How do you cover a greasy patch of protein when charged side chains crowd its edges? That was the problem at this site on a translation initiation inhibitor, where prolines, leucines, a valine and a tryptophan lay among glutamates, arginines and a lysine. All structures and binding effects here were computational predictions, with nothing measured.

The target sequence: MKREIIRVEPLSNWLERFKAPTSVVTRHGDTIYVSGLPPFDPVTGEVVHAPLERQTELVLEQLKLCVETAGSSLDNMLKCNVYCTSVEQFATVNAIYARYFPKDPLARIFVCVPAWPGHFDIEIDCIAAV

The starting minibinder, 82 residues long: QRLSPSEIRILFFLRAAYLNAKEEAGGDPDKTIRIFKEKIKAYKKENGIDKNPDSLENFKNALEYFAERIPEVAAHYDPLLQ

Backbone model:
């Protein structure tokens, strides 16, 4: 069985403009894989220059949009990988993240990376069931 | 910015709908706006936007935010809001 590519607009269109060799969502059987994406301005598609709280909200709303477009939901997510740029960010990110997963939280790793080319502070990817 | 999660979600809809309208219109500006308005009407109906004052306010704020950043949309703000 081949992986299926699921487009999620406007995110898929924005990735094509950046010529990234990345699909926003792939599906194989009943499993959905969602790329980590930068916090995009939802109107312009540019990576935001915004406080961490706003970046985290955008990334989580993008994640929600992706899983819902693929026929899943936040409640059917299985695993998240959270990447940020500093340990000092953990408390803020966790507080916002918990609003989206208030009960029976997912399997998760939360790690720091030095940077992305776009100069933002957070990405989240996930695996979900359909 | 003062955008709530609900307003952010509406903005993602608006951007996708505008992108799709432009593609369907073959780039024709007037046809783009007509198709965009149709997509907005369908969204509002499907999501009961006009039936709840908070939902209507969220939609209005999102459309205003969107229009401020896209001149072609700003020119048609009032018809798009209705």
């Amino acid at each position: 069985m081949k992986r299926e590519i699921i487009r999620v607009e406007p995110l898929s269109n924005w990735l094509e403009r950046f010529k990234a060799p990345t699909s926003v969502v792939t599906r194989h059987g009943d499993t959905i894989y969602v790329s980590g994406l930068p916090p995009f301005d939802p109107v312009t598609g540019e990576v935001v220059h915004a406080p961490l709280e706003r970046q985290t909200e955008l990334v989580l709303e993008q994640l929600k949009l992706c899983v819902e477009t693929a026929g899943s939901s936040l409640d059917n997510m299985l695993k998240c990988n959270v990447y940020c740029t500093s340990v000092e960010q953990f408390a803020t990110v966790n507080a916002i993240y918990a609003r989206y997963f208030p009960k029976d939280p997912l399997a998760r790793i939360f790690v720091c990376v030095p940077a992305w080319p776009g100069h933002f502070d957070i990405e989240i990817d996930c695996i979900a069931a359909v | 910015q003062r955008l709530s999660p609900s307003e952010i979600r509406i903005l993602f809809f608006l951007r996708a709908a505008y992108l799709n309208a432009k593609e369907e219109a073959g780039g024709d500006p007037d046809k783009t706006i007509r198709i965009f308005k149709e997509k907005i009407k369908a969204y509002k109906k499907e999501n009961g936007i006009d039936k709840n004052p908070d939902s209507l306010e969220n939609f209005k704020n999102a459309l205003e935010y969107f229009a401020e950043r896209i001149p072609e949309v700003a020119a048609h703000y009032d018809p798009l809001l209705q």

The binder's first helix laid I8, R9, L11, F12, R15, A16 and L19 along the target. Its N-terminal loop reached target R54, while its Y65, F66, R69 and I70, in and just after the third helix, gathered around target V43. Each mutant was made from, and compared with, the best design so far, called the reference.

The predicted outcome of F12K+R15H+R69E was a large loss of binding. Binder F12 had nestled among target P10, W14, P42, Q62 and L65, while both arginines had touched target V43. The mutant could not be placed reliably on the target. Burying a lysine was a plausible cost, but any of the three replacements could have contributed.

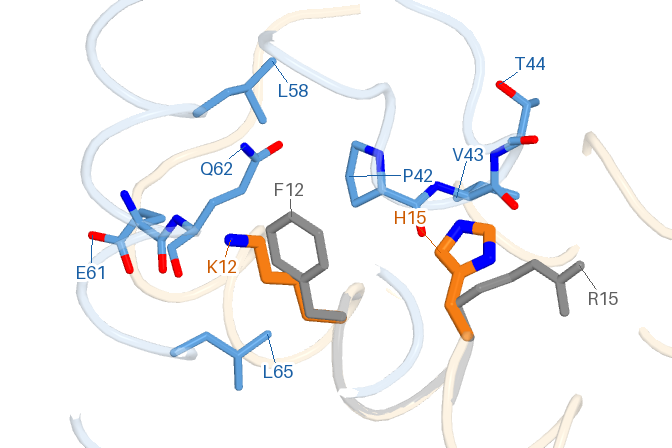
F12K and R15H overlaid on the earlier pose near target P42, V43 and L65, with old side chains gray, new ones orange and target residues blue. These views use one predicted model apiece and draw its polar contacts as dashes; the text follows the consensus of the predictions, so the two can differ.

The F12R mutant's modelled binding fell far short of the reference, and no dependable arrangement emerged. This time position 12 alone was responsible. Arginine's charged tip needs water or polar partners, which the largely nonpolar pocket probably supplied poorly.

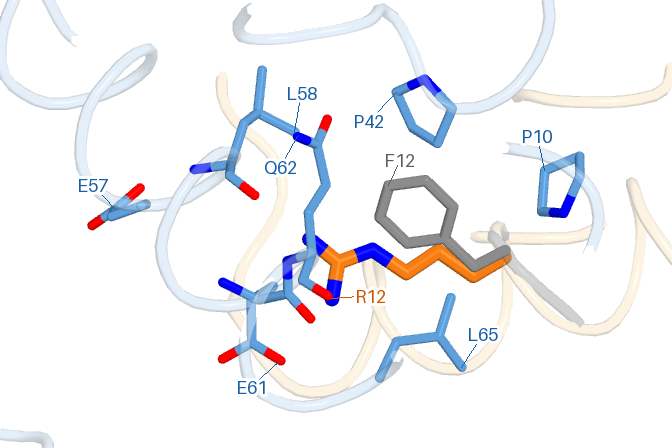
F12R overlaid on the earlier pose, with target P10, P42, Q62 and L65.

With R2L+P5A+F12D, predicted affinity dropped steeply. Binder R2 had held no steady contact, and P5 had only grazed target E61 and Y100. Suspicion therefore fell on the aspartate, another charge in the phenylalanine's pocket, though it was not tested alone and the complex was too uncertain to inspect.

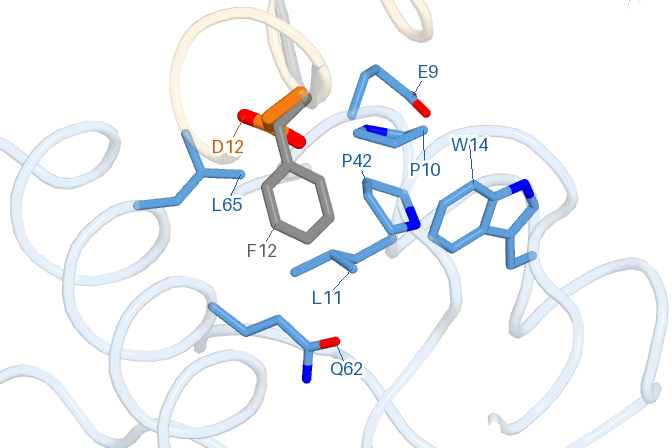
F12D overlaid on the earlier pose, with target P10, W14, P42 and L65.

F12H probably made little difference to binding, as computed, and was not kept. Histidine retained target P10, P42, Q62 and L65 and exchanged W14 for E61, while binder Y65 gained a hydrogen bond to target D41. A flat, mostly uncharged ring seemed an adequate substitute for phenylalanine.

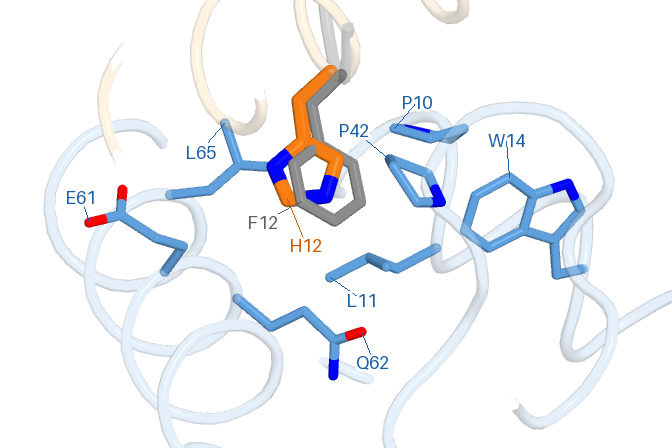
F12H among target P10, W14, P42, E61, Q62 and L65.

Computationally, the binder carrying R69Y bound less well than the reference. The arginine had rested against target V43, and the tyrosine mutant had no well-defined position on the target. A rigid ring may have fitted that cluster less easily than a flexible chain.

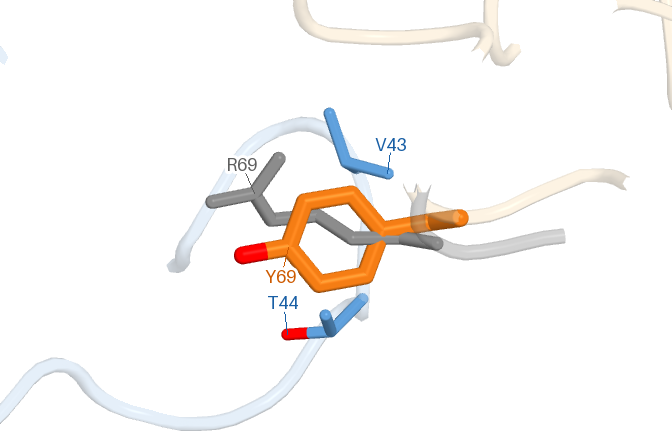
R69Y beside target V43 and T44.

I8V+R9M+R15H made predicted binding weaker. Binder I8 had leaned on target L58 and E61, R9 had formed a salt bridge with target E68, and R15 had hydrogen-bonded to the backbone of target V43. The mutant shortened a nonpolar side chain and removed both arginines, but it gave no trustworthy complex, and the effects could not be separated.

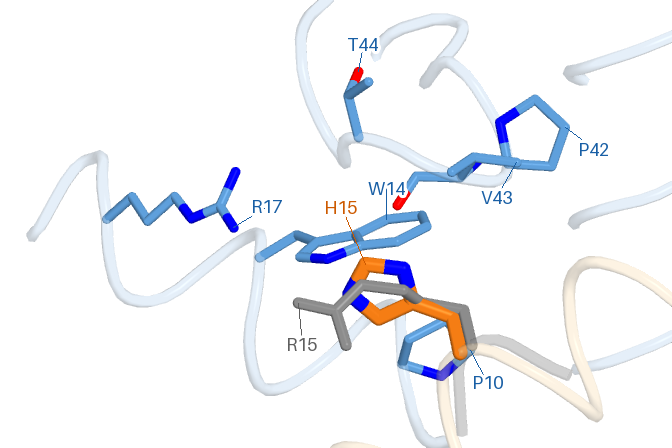
R15H near target P10, W14, R17 and V43.

The computed result of R9L was a loss of binding, again with the binder's placement unresolved. The arginine had lain against target L65 and paired with E68, despite the like charge of target K64 nearby. Leucine could offer only packing, which suggested that the salt bridge was worth more than relief from the repulsion.

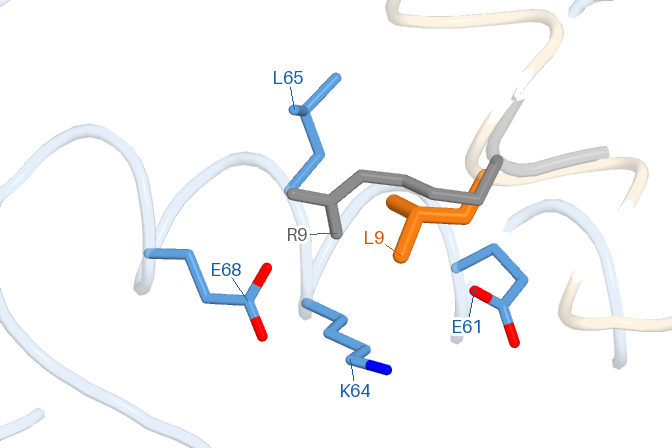
R9L with target E61, K64, L65 and E68.

The L3P mutant far outperformed the reference in predicted binding. Leucine in the binder's N-terminal loop had simply rested on target R54; proline kept that contact and added a backbone hydrogen bond to it. Binder F12 also picked up target E61. Proline restricts the backbone and may have held the loop in a shape suited to the arginine. This mutant became the reference.

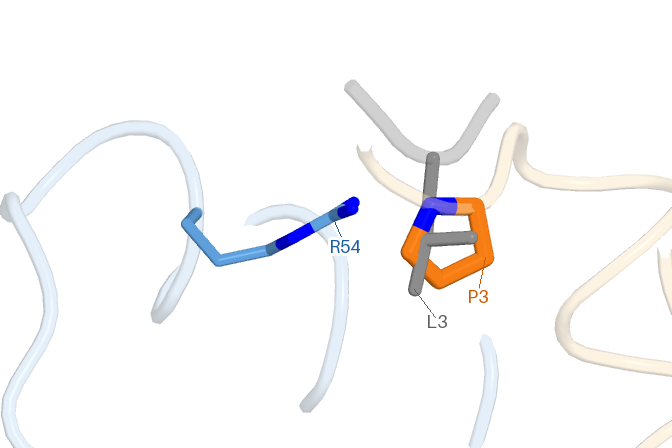
L3P beside target R54.

For P5A+F12Q+L19F, computed affinity decreased sharply, and no convincing complex formed. In the new reference, binder P5 had touched target E57 and E61, F12 had filled its pocket, and L19 had met target N13. Glutamine's flexible, polar side chain was perhaps a poor filling for the pocket, though the other replacements may have shared the blame.

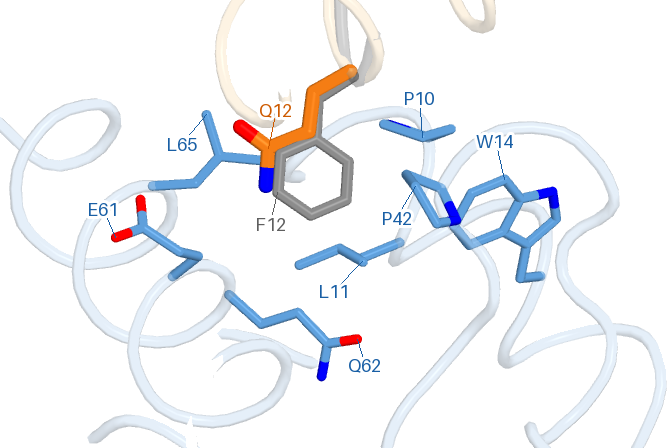
F12Q overlaid on the earlier pose, with target P10, W14, P42 and L65.

L11H+F12L+R69L was expected to impair binding. Binder H11 still touched target P42 and V43, and L69 still reached V43, but L12 lacked phenylalanine's contacts with target E61 and Q62. The binder also lost its P3 hydrogen bond and some packing by P5 and F66. New links, including binder S6 to target E61 and binder E7 to target R54, apparently did not compensate.

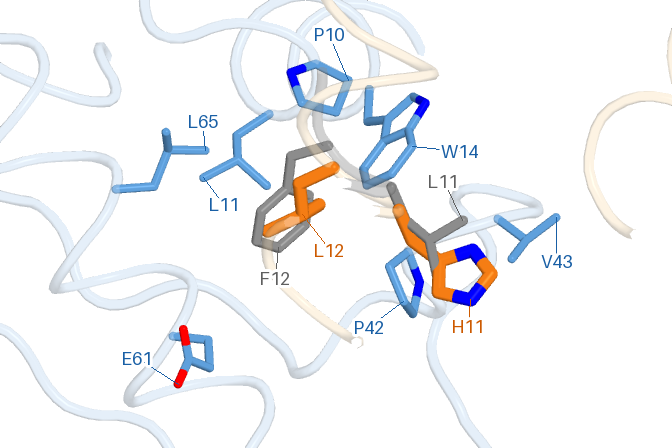
F12L and L11H with target P10, W14, P42, V43 and L65.

In the calculations, the R69P binder compared very unfavorably with the reference and found no reliable seat on the target. Besides removing the arginine that lay on target V43, the replacement put proline into the third helix. Lacking a backbone amide hydrogen, it may have distorted that helix and displaced its neighbors.

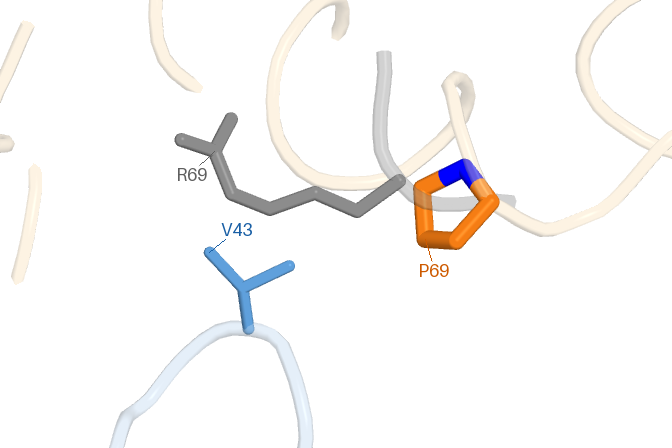
R69P beside target V43.

L11H alone made modelled binding much weaker. Histidine still touched target P42 and V43, but a polar ring probably suited those nonpolar side chains less well than leucine. Binder P3 lost its hydrogen bond to target R54 and P5 left target E61, although I8 gained contact with R54. The contacts did not explain why the earlier triple mutant containing L11H had suffered less.

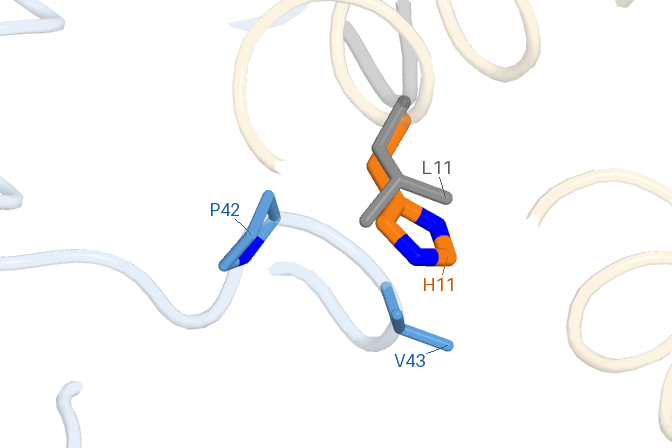
L11H against target P42 and V43.

The predicted outcome of R2E+R15S+L19I was a large gain in binding. In the reference, binder R2 had sat near target R54 and binder R15 near target R17, both pairings of positive charges. Glutamate turned the first into a salt bridge. Serine removed the second, kept the packing on target P10 and W14, and hydrogen-bonded to the backbone of target P42 in place of V43. Binder I19 met target N13 as leucine had, and A16 gained target P10. Better charge matching was a likely explanation, although no replacement was isolated. All three joined L3P in the reference.

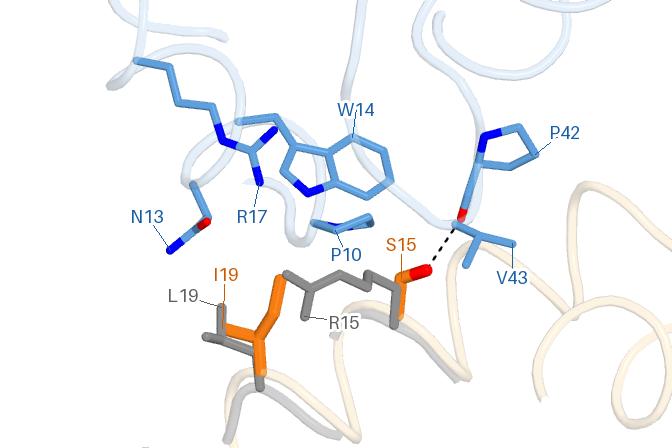
R15S and L19I with target P10, N13, W14, R17 and P42.

The F12L+P29V+H76Y mutant's computed binding paralleled the reference, which stayed in place. Leucine kept target P10, P42 and L65, added W14, and gave up E61 and Q62, while binder P5 slipped off target E57. Binder positions 29 and 76, in the second and fourth helices, had no lasting target contact before or after.

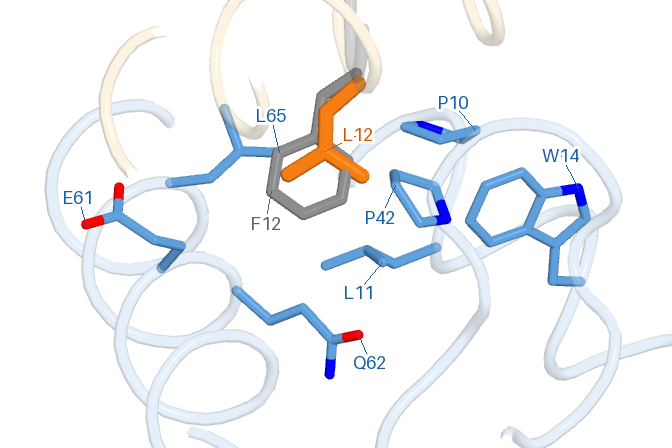
F12L among target P10, W14, P42, E61, Q62 and L65.

With P3Y+S15D+I19H, expected affinity fell far below the reference. Binder Y3 lay on target P42 and V43, and both the P3 hydrogen bond and the E2 salt bridge to target R54 disappeared, though binder Q1 gained a backbone bond there. D15 lacked serine's hydrogen bond to target P42, H19 only brushed target N13, and binder Y65 and F66 left target V43. A rearranged loop may have caused part of the damage.

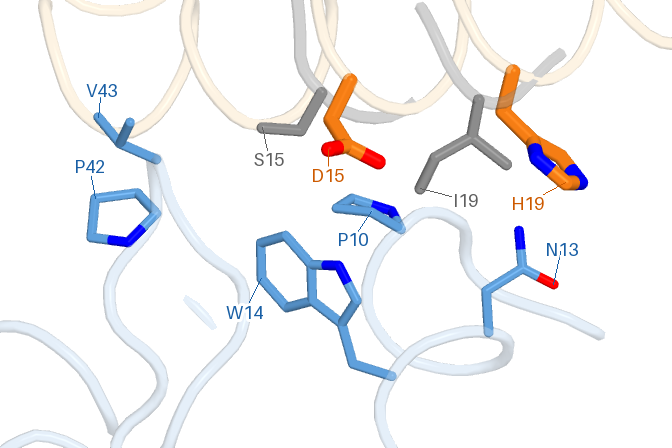
S15D and I19H with target P10, N13, W14 and P42.

F12L by itself was predicted to leave binding about the same, and was not carried forward. Leucine again traded target E61 and Q62 for W14 while holding P10, P42 and L65. The pocket apparently did not require an aromatic ring, provided its nonpolar core stayed covered.

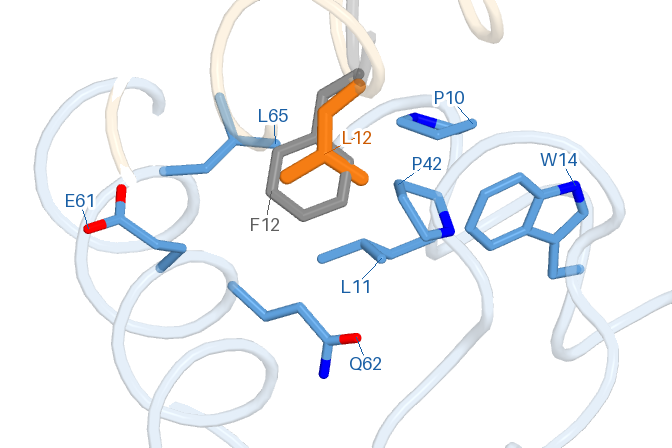
F12L with target P10, W14, P42 and L65.

Computationally, the binder carrying I8H bound less favorably than the reference. Histidine kept isoleucine's contacts with target L58 and E61, added P42, and hydrogen-bonded to target R54. However, binder P3 lost its own bond to R54, and P5 came away from target E57 and E61. The new hydrogen bond seemed to come at the expense of a better arrangement.

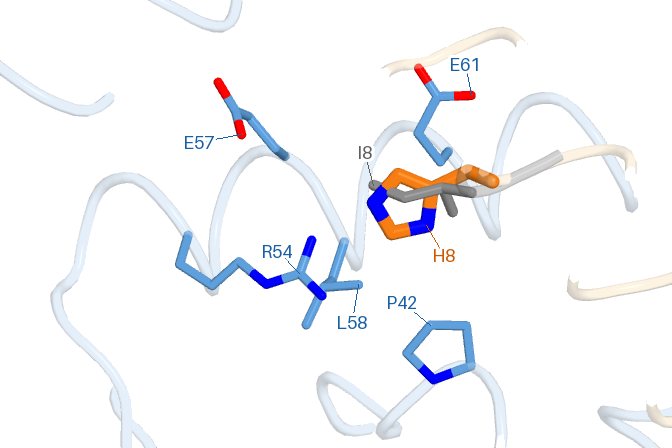
I8H among target P42, R54, E57, L58 and E61.

E2K+I19V+E23Q weakened predicted binding. Binder K2 still touched target R54 but could not form glutamate's salt bridge, and the shorter V19 scarcely reached target N13. Binder position 23 had no consistent contact in either form. The charge reversal and the thinner packing were both plausible causes.

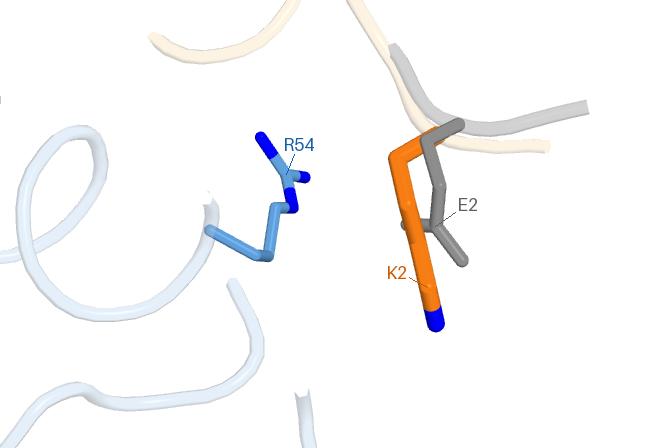
E2K beside target R54.

The modelled outcome of I33M was no real change in binding, and it was not adopted. Neither side chain at this position in the binder's second helix engaged the target steadily. Binder S15 gained a hydrogen bond to the backbone of target V43, without evident benefit.

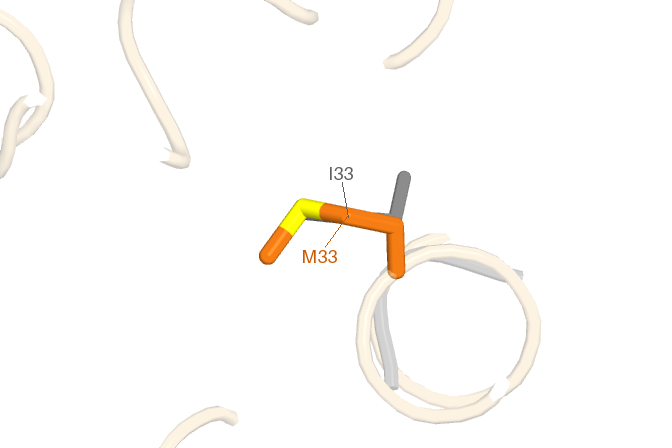
I33M, with no target residue close enough to be drawn.

The best design overall was R2E+L3P+R15S+L19I, with a confidently modelled interface and far better predicted binding than the start.

Its sequence: QEPSPSEIRILFFLSAAYINAKEEAGGDPDKTIRIFKEKIKAYKKENGIDKNPDSLENFKNALEYFAERIPEVAAHYDPLLQ

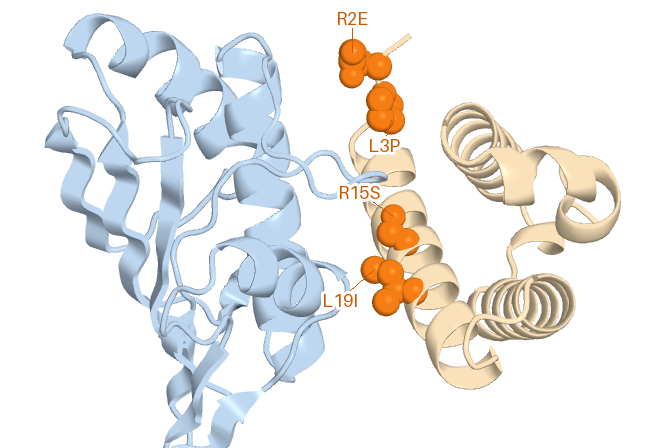
The final complex, with the target pale blue, the binder pale orange and side chains that differ from the start as orange spheres.

The predictions favored a binder whose first helix covered the target's nonpolar patch, with I8 on target L58, L11 on target P42 and V43, and a sizeable uncharged side chain at position 12 among target P10, P42 and L65. Phenylalanine, leucine and histidine each served at 12. Arginine did not, and mutants containing lysine, aspartate or glutamine there also fared badly. Histidine was disfavored at binder positions 8 and 11, as were tyrosine and especially proline in place of R69, beside target V43.

Around that core, the predictions favored complementary charges and hydrogen bonds involving the backbone: binder R9 paired with target E68, and binder E2 and P3 both engaging target R54. They also favored a small, neutral hydrogen-bond donor at binder position 15 and enough bulk at 19 to reach target N13, although the evidence for positions 2, 15 and 19 came only from combined replacements. They argued against positive charges facing target R54 or R17, and against new contacts that cost the binder's loop its hold on target R54.